Substitutions in a nanobody directed at the flagellar secretion chaperone FliS

Target, bacterial FliS: MNQYGAKAYHKTSVETASKEKILLMLYEACIRNLKRCKLAMEQKNYAEKGMALGKAQDIINELSNSLNHEVGGDLSRQLEALYLHMFQTTTKANMDNDPTKIEHCIKLLETLYDGWKVAVAQIKPDAAKGIK

Starting nanobody (VHH): QVQLQESGGGLVQAGGSLRLSCAASGTIGSIFSSGWYRQAPGKEREFVATIILDDVTLYADSVKGRFTISRDNAKNTVYLQMNSLKPEDTAVYYCAVILSRSLGYDYWGQGTQVTVSS

The predicted pose of the binder on its target:
């Protein structure tokens, strides 16, 4: 059974052999770069802050641009709104050098990532269908 | 297993106010979004409002400025404050929830009737 949530993304933008795997990898990379950004802010390493934030925001834009609203229903619209919120919040965090706003976005992404991990695990071949 | 129970519907005169509640119970875990939809007789169900991870609220254009969605995490309850009600707001209002562990799957309540008389 395919997880309904993964259908919120365009097949051609995330798809190949495993669009679910690619989605999880994007989340992991986004979280990693936001953690790098937070640490750089705390260390006053502004060159590293800018580079890590730029990579994280590029991933947020990719996640948003990959949404398929024709099949994603309410979830895809809700994700789009949440991604815009994160982009705006991280931009404000950068302007203010505020690592607490970065941490907030890390927690939002970790919540989504945990949800996607469960959803991906549930699209494994149905044990009832494959039981001999 | 998740159960949603709406309450607070009823009959009200145009210009009046109602507050809807939707209490979630069962094995809930973390809630990604809570929202309200409505269906008038002979019409398709339409989006009204949603709150996402307590950070982002979305409203249908027809209710912006009149309706406010909010959530009490301790009670797993979402509220819809409906002010300046119009006859065209008459509908069955449904609560819908998406859990973080099952993104893309909506849980629905049974609905509560709101009737706005002119």
């Amino acid at each position: 059974m395919n997880q309904y949530g993964a259908k919120a993304y365009h097949k051609t933008s995330v798809e190949t052999a495993s669009k679910e795997k690619i989605l999880l990898m994007l989340y992991e990379a986004c979280i990693r770069n936001l953690k790098r950004c937070k640490l750089a802010m705390e260390q006053k390493n502004y060159a590293e802050k800018g580079m890590a934030l730029g990579k994280a925001q590029d991933i947020i834009n990719e996640l948003s641009n990959s949404l398929n609203h024709e099949v994603g229903g309410d979830l895809s619209r809700q994700l789009e709104a949440l991604y815009l919120h994160m982009f705006q919040t991280t931009t404000k965090a950068n302007m203010d050098n505020d690592p607490t706003k970065i941490e907030h976005c890390i927690k939002l992404l970790e919540t989504l990532y945990d949800g996607w991990k469960v959803a991906v695990a549930q699209i494994k071949p149905d044990a009832a269908k494959g039981i001999k | 297993q998740v159960q949603l129970q709406e309450s607070g519907g009823g009959l009200v005169q145009a210009g009046g106010s109602l507050r809807l509640s939707c209490a979630a119970s069962g094995t809930i875990g973390s809630i990604f979004s809570s929202g309200w939809y409505r269906q008038a007789p002979g019409k398709e169900r339409e989006f009204v409002a949603t709150i996402i991870l307590d950070d982002v609220t979305l409203y249908a254009d027809s209710v912006k400025g009149r309706f406010t969605i909010s959530r009490d995490n301790a009670k797993n309850t979402v509220y819809l404050q409906m002010n300046s009600l119009k006859p065209e707001d008459t509908a069955v209002y449904y609560c819908a929830v998406i859990l973080s562990r099952s993104l893309g799957y909506d849980y629905w309540g049974q609905g509560t009737q709101v009737t706005v008389s002119s």

The site was a helical surface of FliS. In the starting model, binder Phe32 in CDR1 lay against target Leu75, Leu79, Leu82 and Leu112, while binder Ser33 and Tyr37 hydrogen-bonded to target Gln78 and Asp74, respectively. CDR2 covered the target from Gln78 across to His85, His104 and Leu108, and CDR3 reached target Gly115 and Trp116.

All structures and effects described here were computed, with predicted complexes judged at their interface, and none was measured. Residues are numbered sequentially along each chain, not by an antibody scheme. Every substitution was in the binder, and each design was compared with the reference, the best design up to that point.

1. Gly104Leu replaced a CDR3 glycine that only grazed target Tyr4, Gly5 and Leu75. The design ranked higher and became the reference. The leucine met target Gln3, Gly5 and Ala119, and its backbone hydrogen-bonded to that of Tyr4. Elsewhere, binder Asp55 gained a hydrogen bond to target His85, and binder Asp106 no longer sat near the like-charged target Asp74. A nonpolar side chain probably covered surface that glycine had left bare.

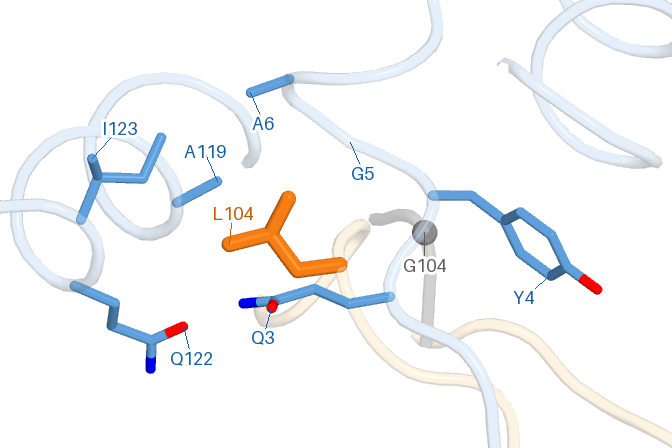
Gly104Leu near target Gln3, Tyr4, Gly5, Ala119 and Ile123, with the old side chain in gray, the new one in orange and target residues in blue. The close-ups each come from a single predicted structure, whose polar contacts are dashed; the text counts only contacts that most of the models share.

2. Asp54Phe changed a CDR2 residue that had no consistent target contact at this stage. The substitution was predicted to be harmful and was dropped. The ring lay against target His85, His104 and Leu108, but neighboring binder Asp55 lost its hydrogen bonds to those histidines. The added nonpolar contact apparently did not make up for the polar pairing it displaced.

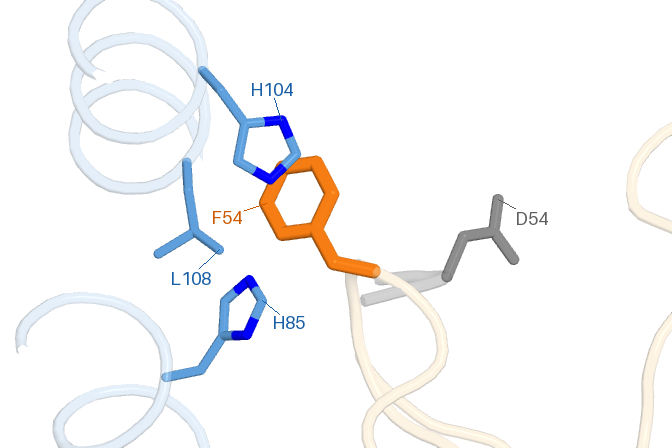
Asp54Phe with target His85, His104 and Leu108.

3. Ile98Arg altered a CDR3 residue resting against target Leu75. It was predicted to strengthen binding and was carried forward. Arginine kept the Leu75 contact, as its long aliphatic stem allows, while binder Phe32 lost touch with that leucine and binder Asp106 again approached target Asp74. The contacts did not explain the gain. A positive charge may have eased repulsion between the aspartates, but no salt bridge appeared.

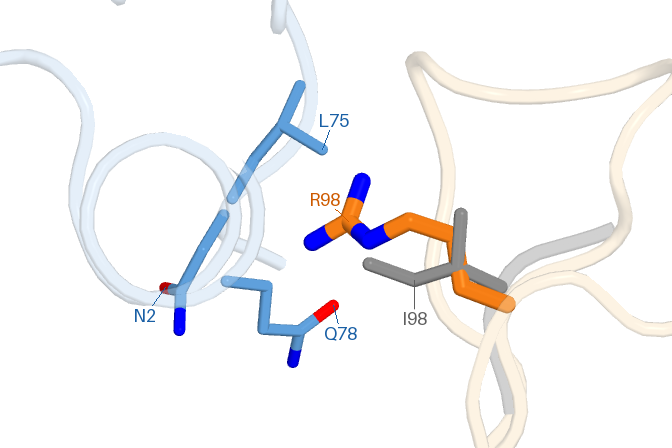
Ile98Arg with target Asn2, Leu75 and Gln78.

4. Tyr105Asn put a small amide in place of a CDR3 aromatic that had no persistent contact with FliS. The design scored below the reference. Asparagine made no lasting contact either, so the cause may have lain within the binder, perhaps in how the ring supported the loop.

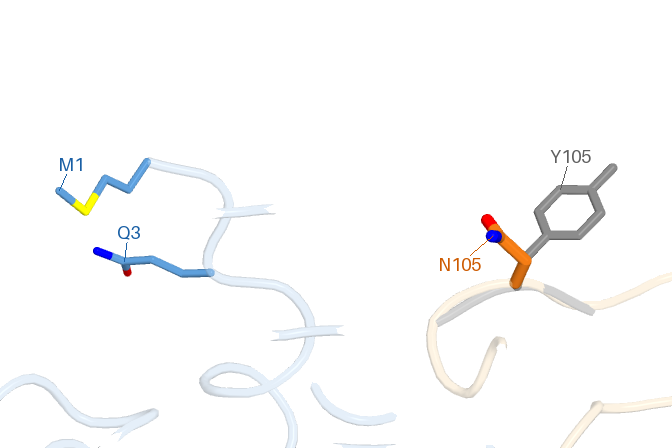
Tyr105Asn with target Met1 and Gln3.

5. Tyr105Glu placed a negative charge at the same noncontacting position. This was predicted to weaken binding. Glutamate likewise found no regular partner on the target. Since a neutral and an acidic replacement had fared alike, loss of the ring seemed a likelier cause than charge.

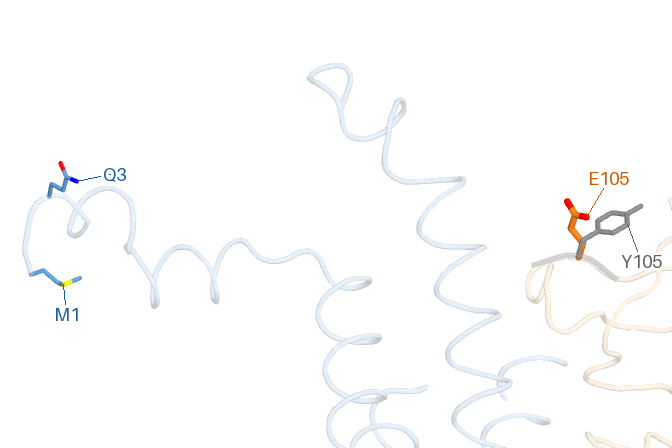
Tyr105Glu with target Met1 and Gln3.

6. Leu58Phe enlarged a CDR2 side chain that touched target Ala81. The design ranked lower, although phenylalanine retained Ala81 and also reached target Gln78. The contacts offered no clear reason, but a rigid, flat ring may have fitted this helix surface less well than leucine.

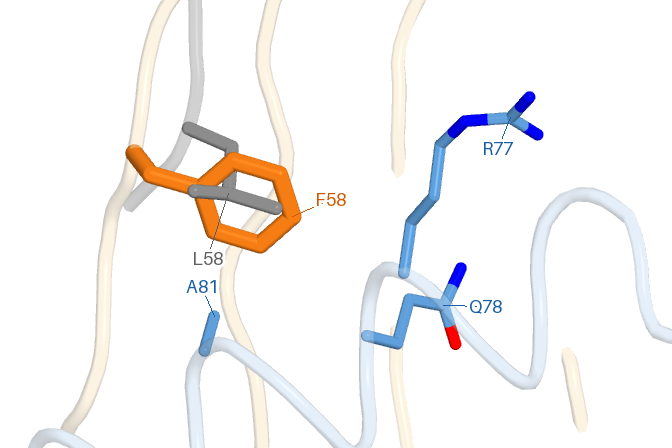
Leu58Phe with target Arg77, Gln78 and Ala81.

7. Leu103Ser shortened the CDR3 residue that lay over target Gly115 and Trp116. It was predicted to be severely damaging, and the nanobody could no longer be placed reliably on FliS. A glycine in a helix leaves room for a partner's side chain, and leucine had probably served as a hydrophobic anchor there, beside the tryptophan.

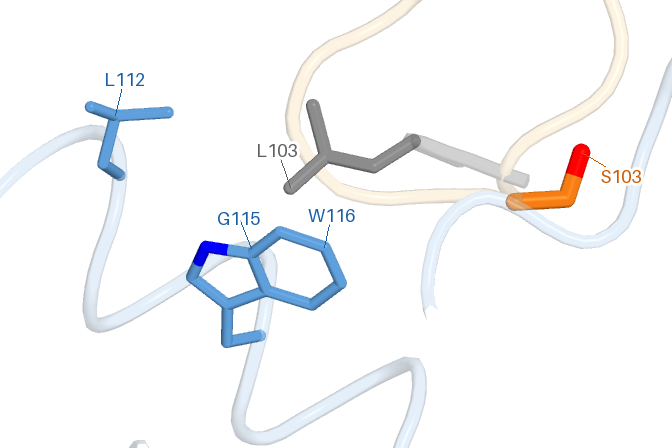
Leu103Ser, overlaid on the earlier design's pose, with target Leu112, Gly115 and Trp116.

8. Tyr105His exchanged the CDR3 tyrosine, still without a stable target partner, for a smaller aromatic residue. The substitution was predicted to be tolerated, but brought no gain and was not kept. Histidine also stayed out of regular contact. Set beside asparagine and glutamate, it suggested that a ring was useful here for reasons other than direct contact.

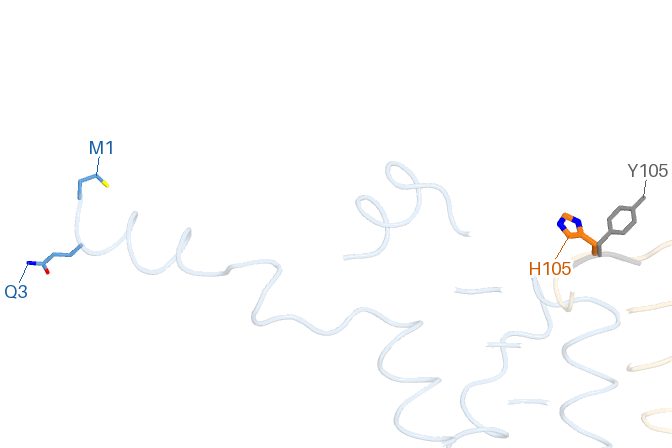
Tyr105His with target Met1 and Gln3.

9. Leu103Gln offered target Gly115 and Trp116 a polar side chain of roughly leucine's size. The design scored far below the reference, and its docking was too uncertain to assign contacts. Restoring the bulk that serine lacked was evidently not enough, which pointed to a need for hydrophobic character.

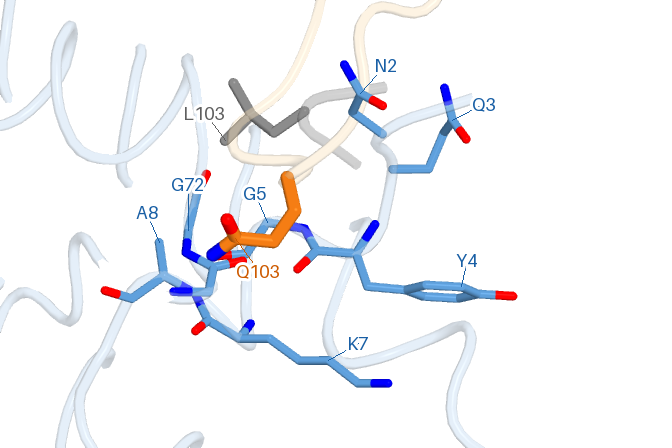
Leu103Gln, overlaid on the earlier design's pose, with target residues including Gln3, Tyr4, Val71 and Gly72.

10. Leu53Gly removed a CDR2 side chain that leaned on target Leu108. It was predicted to weaken binding greatly, and no dependable arrangement of the complex emerged. Glycine both deleted a nonpolar contact and allowed more backbone freedom, and either could have unsettled CDR2.

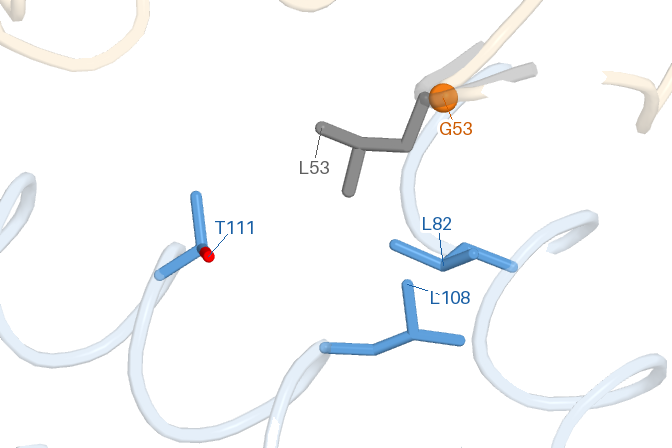
Leu53Gly, overlaid on the earlier design's pose, with target Leu82, Leu108 and Thr111.

11. Leu99Val trimmed a CDR3 residue that did not regularly touch the target. The design ranked lower. Valine also stayed clear of FliS, so interface contacts could not account for the result; its branching next to the backbone may have altered the loop's shape.

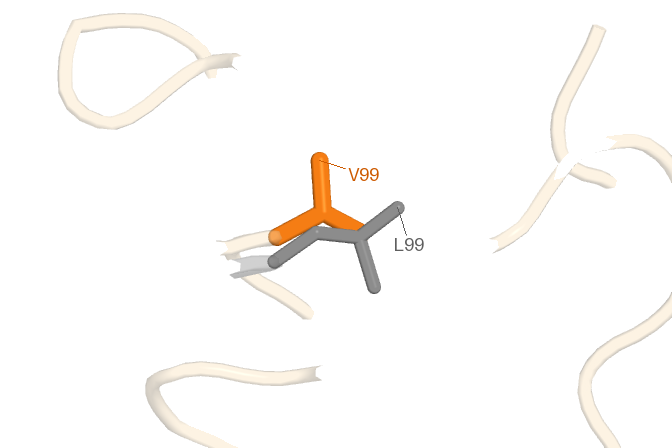
Leu99Val, with no target residue near enough to be drawn.

12. Ile52Leu moved the branch point of a CDR2 side chain that contacted target Gln78 and Leu82. This was predicted to be advantageous, and the design became the reference. Leucine kept only Gln78, but binder Phe32 gained contact with target Leu75 and Gln78. Binder Asp54 acquired a hydrogen bond to target His85, while binder Asp55 lost its bond to His104. The benefit probably came from letting neighboring residues settle better.

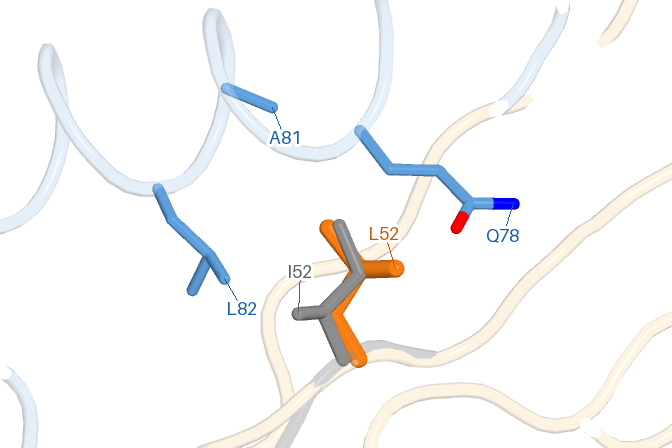
Ile52Leu with target Gln78, Ala81 and Leu82.

13. Asp54Ser replaced an aspartate that by now hydrogen-bonded to target His85 and His104 and touched Leu108. The design scored far below the reference. Serine still touched His85 and Leu108 and bonded to His104, but the His85 hydrogen bond was gone and the nanobody shifted on the target. A short, neutral hydroxyl apparently could not bridge the histidines as the carboxylate had.

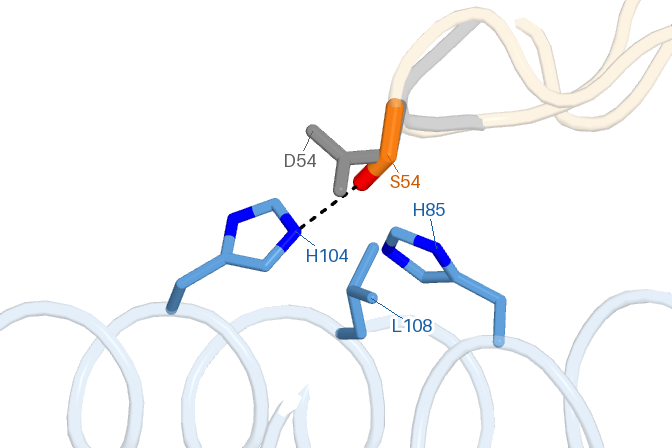
Asp54Ser with target His85, His104 and Leu108.

14. Ser33Ala removed the CDR1 hydroxyl that hydrogen-bonded to target Gln78. The change was predicted to be harmless, though without benefit, and serine was retained. Alanine only brushed Gln78, but binder Arg98 formed a hydrogen bond to that glutamine, which may have compensated.

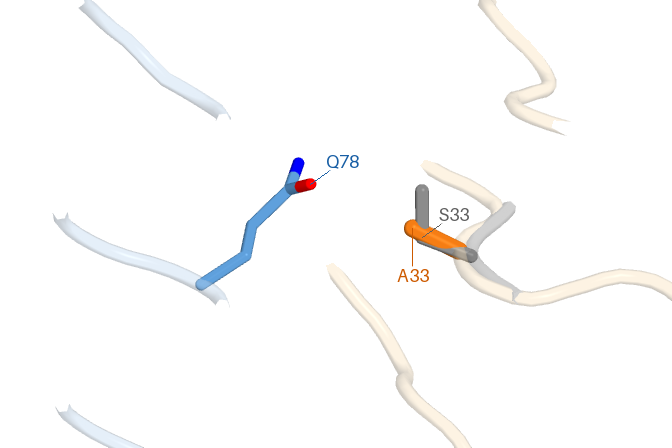
Ser33Ala with target Gln78.

15. Leu103Trp brought a large aromatic to the position facing target Gly115 and Trp116. The design ranked about level with the reference and was not adopted. Tryptophan kept those contacts, extended to target Leu75, Leu79, Thr111 and Leu112, and hydrogen-bonded to the backbone of Thr111 and Leu112. However, binder Phe32 lost target Leu75, Gln78 and Leu79. The side chains seemed to compete for the same patch, so the gains may have been cancelled.

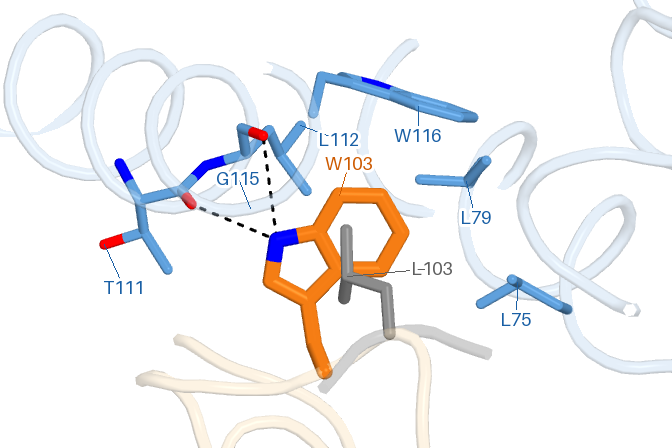
Leu103Trp with target Leu75, Leu79, Thr111, Leu112, Gly115 and Trp116.

16. Leu52Phe introduced a ring where the CDR2 leucine met target Gln78. It was predicted to be very harmful. Phenylalanine touched Gln78 and Leu82, but binder Leu53 lost target Leu82, Asp54 no longer nestled against His85, and Leu58 lost Gln78. The ring probably crowded the position and pushed its neighbors away from the helix.

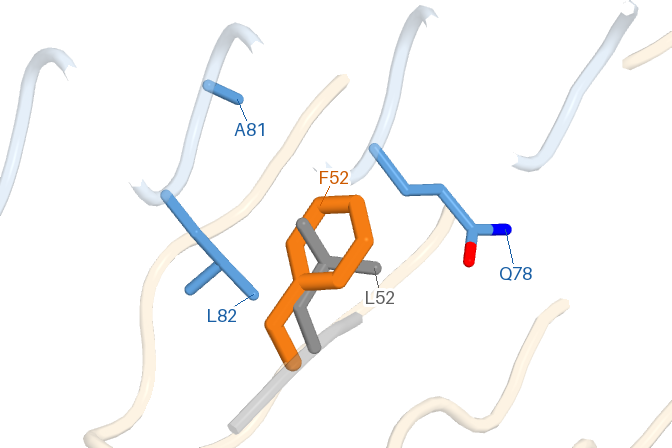
Leu52Phe with target Gln78, Ala81 and Leu82.

17. Leu104Thr changed a CDR3 leucine that in the current reference rested on target Ala119 and Ile123. The design scored below the reference, and threonine held no consistent target contact. Like the original glycine, it was probably too short to cover this nonpolar patch.

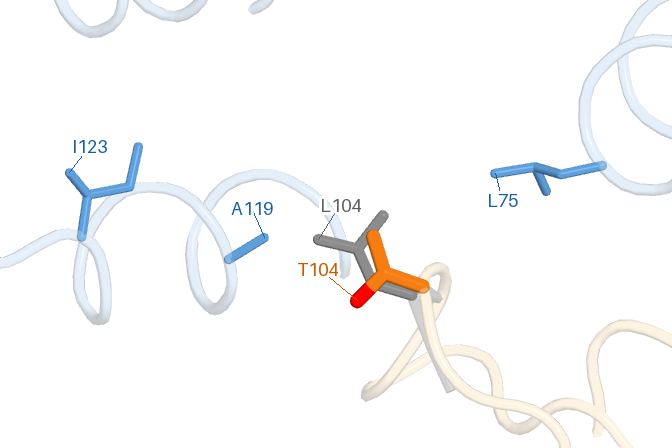
Leu104Thr with target Leu75, Ala119 and Ile123.

18. Asp54Leu swapped the carboxylate bonded to target His85 and His104 for a nonpolar group of similar shape. Binding was predicted to weaken sharply. Leucine touched His85 and Leu108 but could not replace the hydrogen bonds, and binder Leu53 and Leu58 lost target Leu82 and Gln78, respectively. Together with the phenylalanine and serine results, this suggested that the histidines favored an acidic partner.

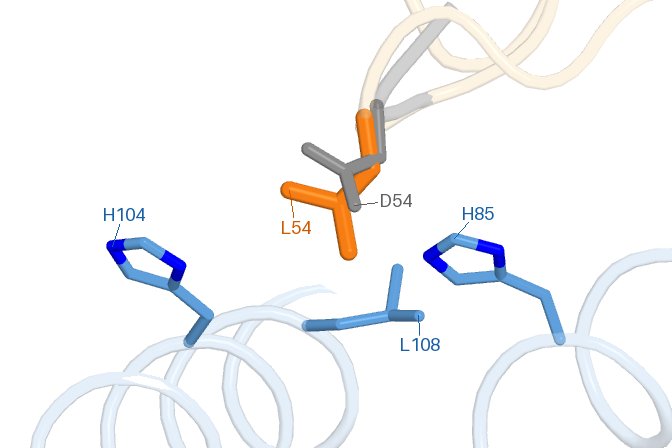
Asp54Leu with target His85, His104 and Leu108.

The best overall was design 12, carrying Ile52Leu/Ile98Arg/Gly104Leu. It ranked far above the starting nanobody, and its interface was predicted with confidence.

Final nanobody: QVQLQESGGGLVQAGGSLRLSCAASGTIGSIFSSGWYRQAPGKEREFVATILLDDVTLYADSVKGRFTISRDNAKNTVYLQMNSLKPEDTAVYYCAVRLSRSLLYDYWGQGTQVTVSS

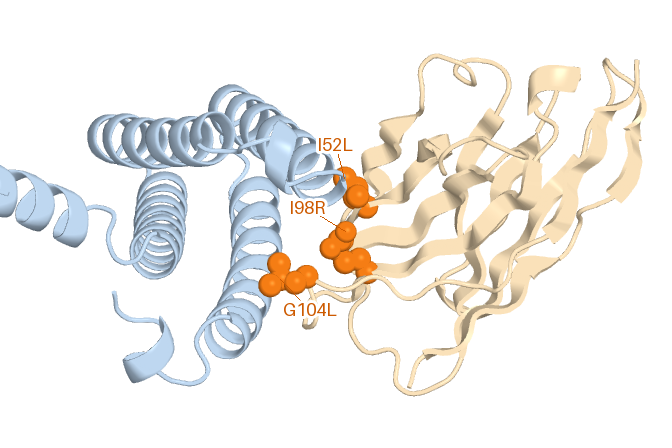
The whole final complex, with FliS in pale blue, the nanobody in pale orange and the side chains that differ from the start as orange spheres.

The predictions favored a binder that covered the nonpolar face of FliS and met its histidines with an acid. On the binder, that meant a sizeable hydrophobe at 103 over target Gly115 and Trp116, leucine at 53 against target Leu82 and Leu108, and leucine at 104 against target Ala119 and Ile123. Binder Asp54 paired with target His85 and His104, and outperformed every replacement tried. Leucine was preferred at 52 beside target Gln78, and arginine at 98 beside target Leu75. Binder Phe32 on the central leucines and Tyr37 at target Asp74 completed the core contacts but were never varied, while the hydroxyl of binder Ser33 appeared dispensable.

The predictions disfavored small or polar residues at binder positions 103 and 104, glycine at 53, and phenylalanine at 52 or 58. They also argued for keeping Leu99 and a ring at 105, although neither consistently touched FliS. Extra contacts from a bulkier side chain brought no predicted gain when neighboring residues lost theirs.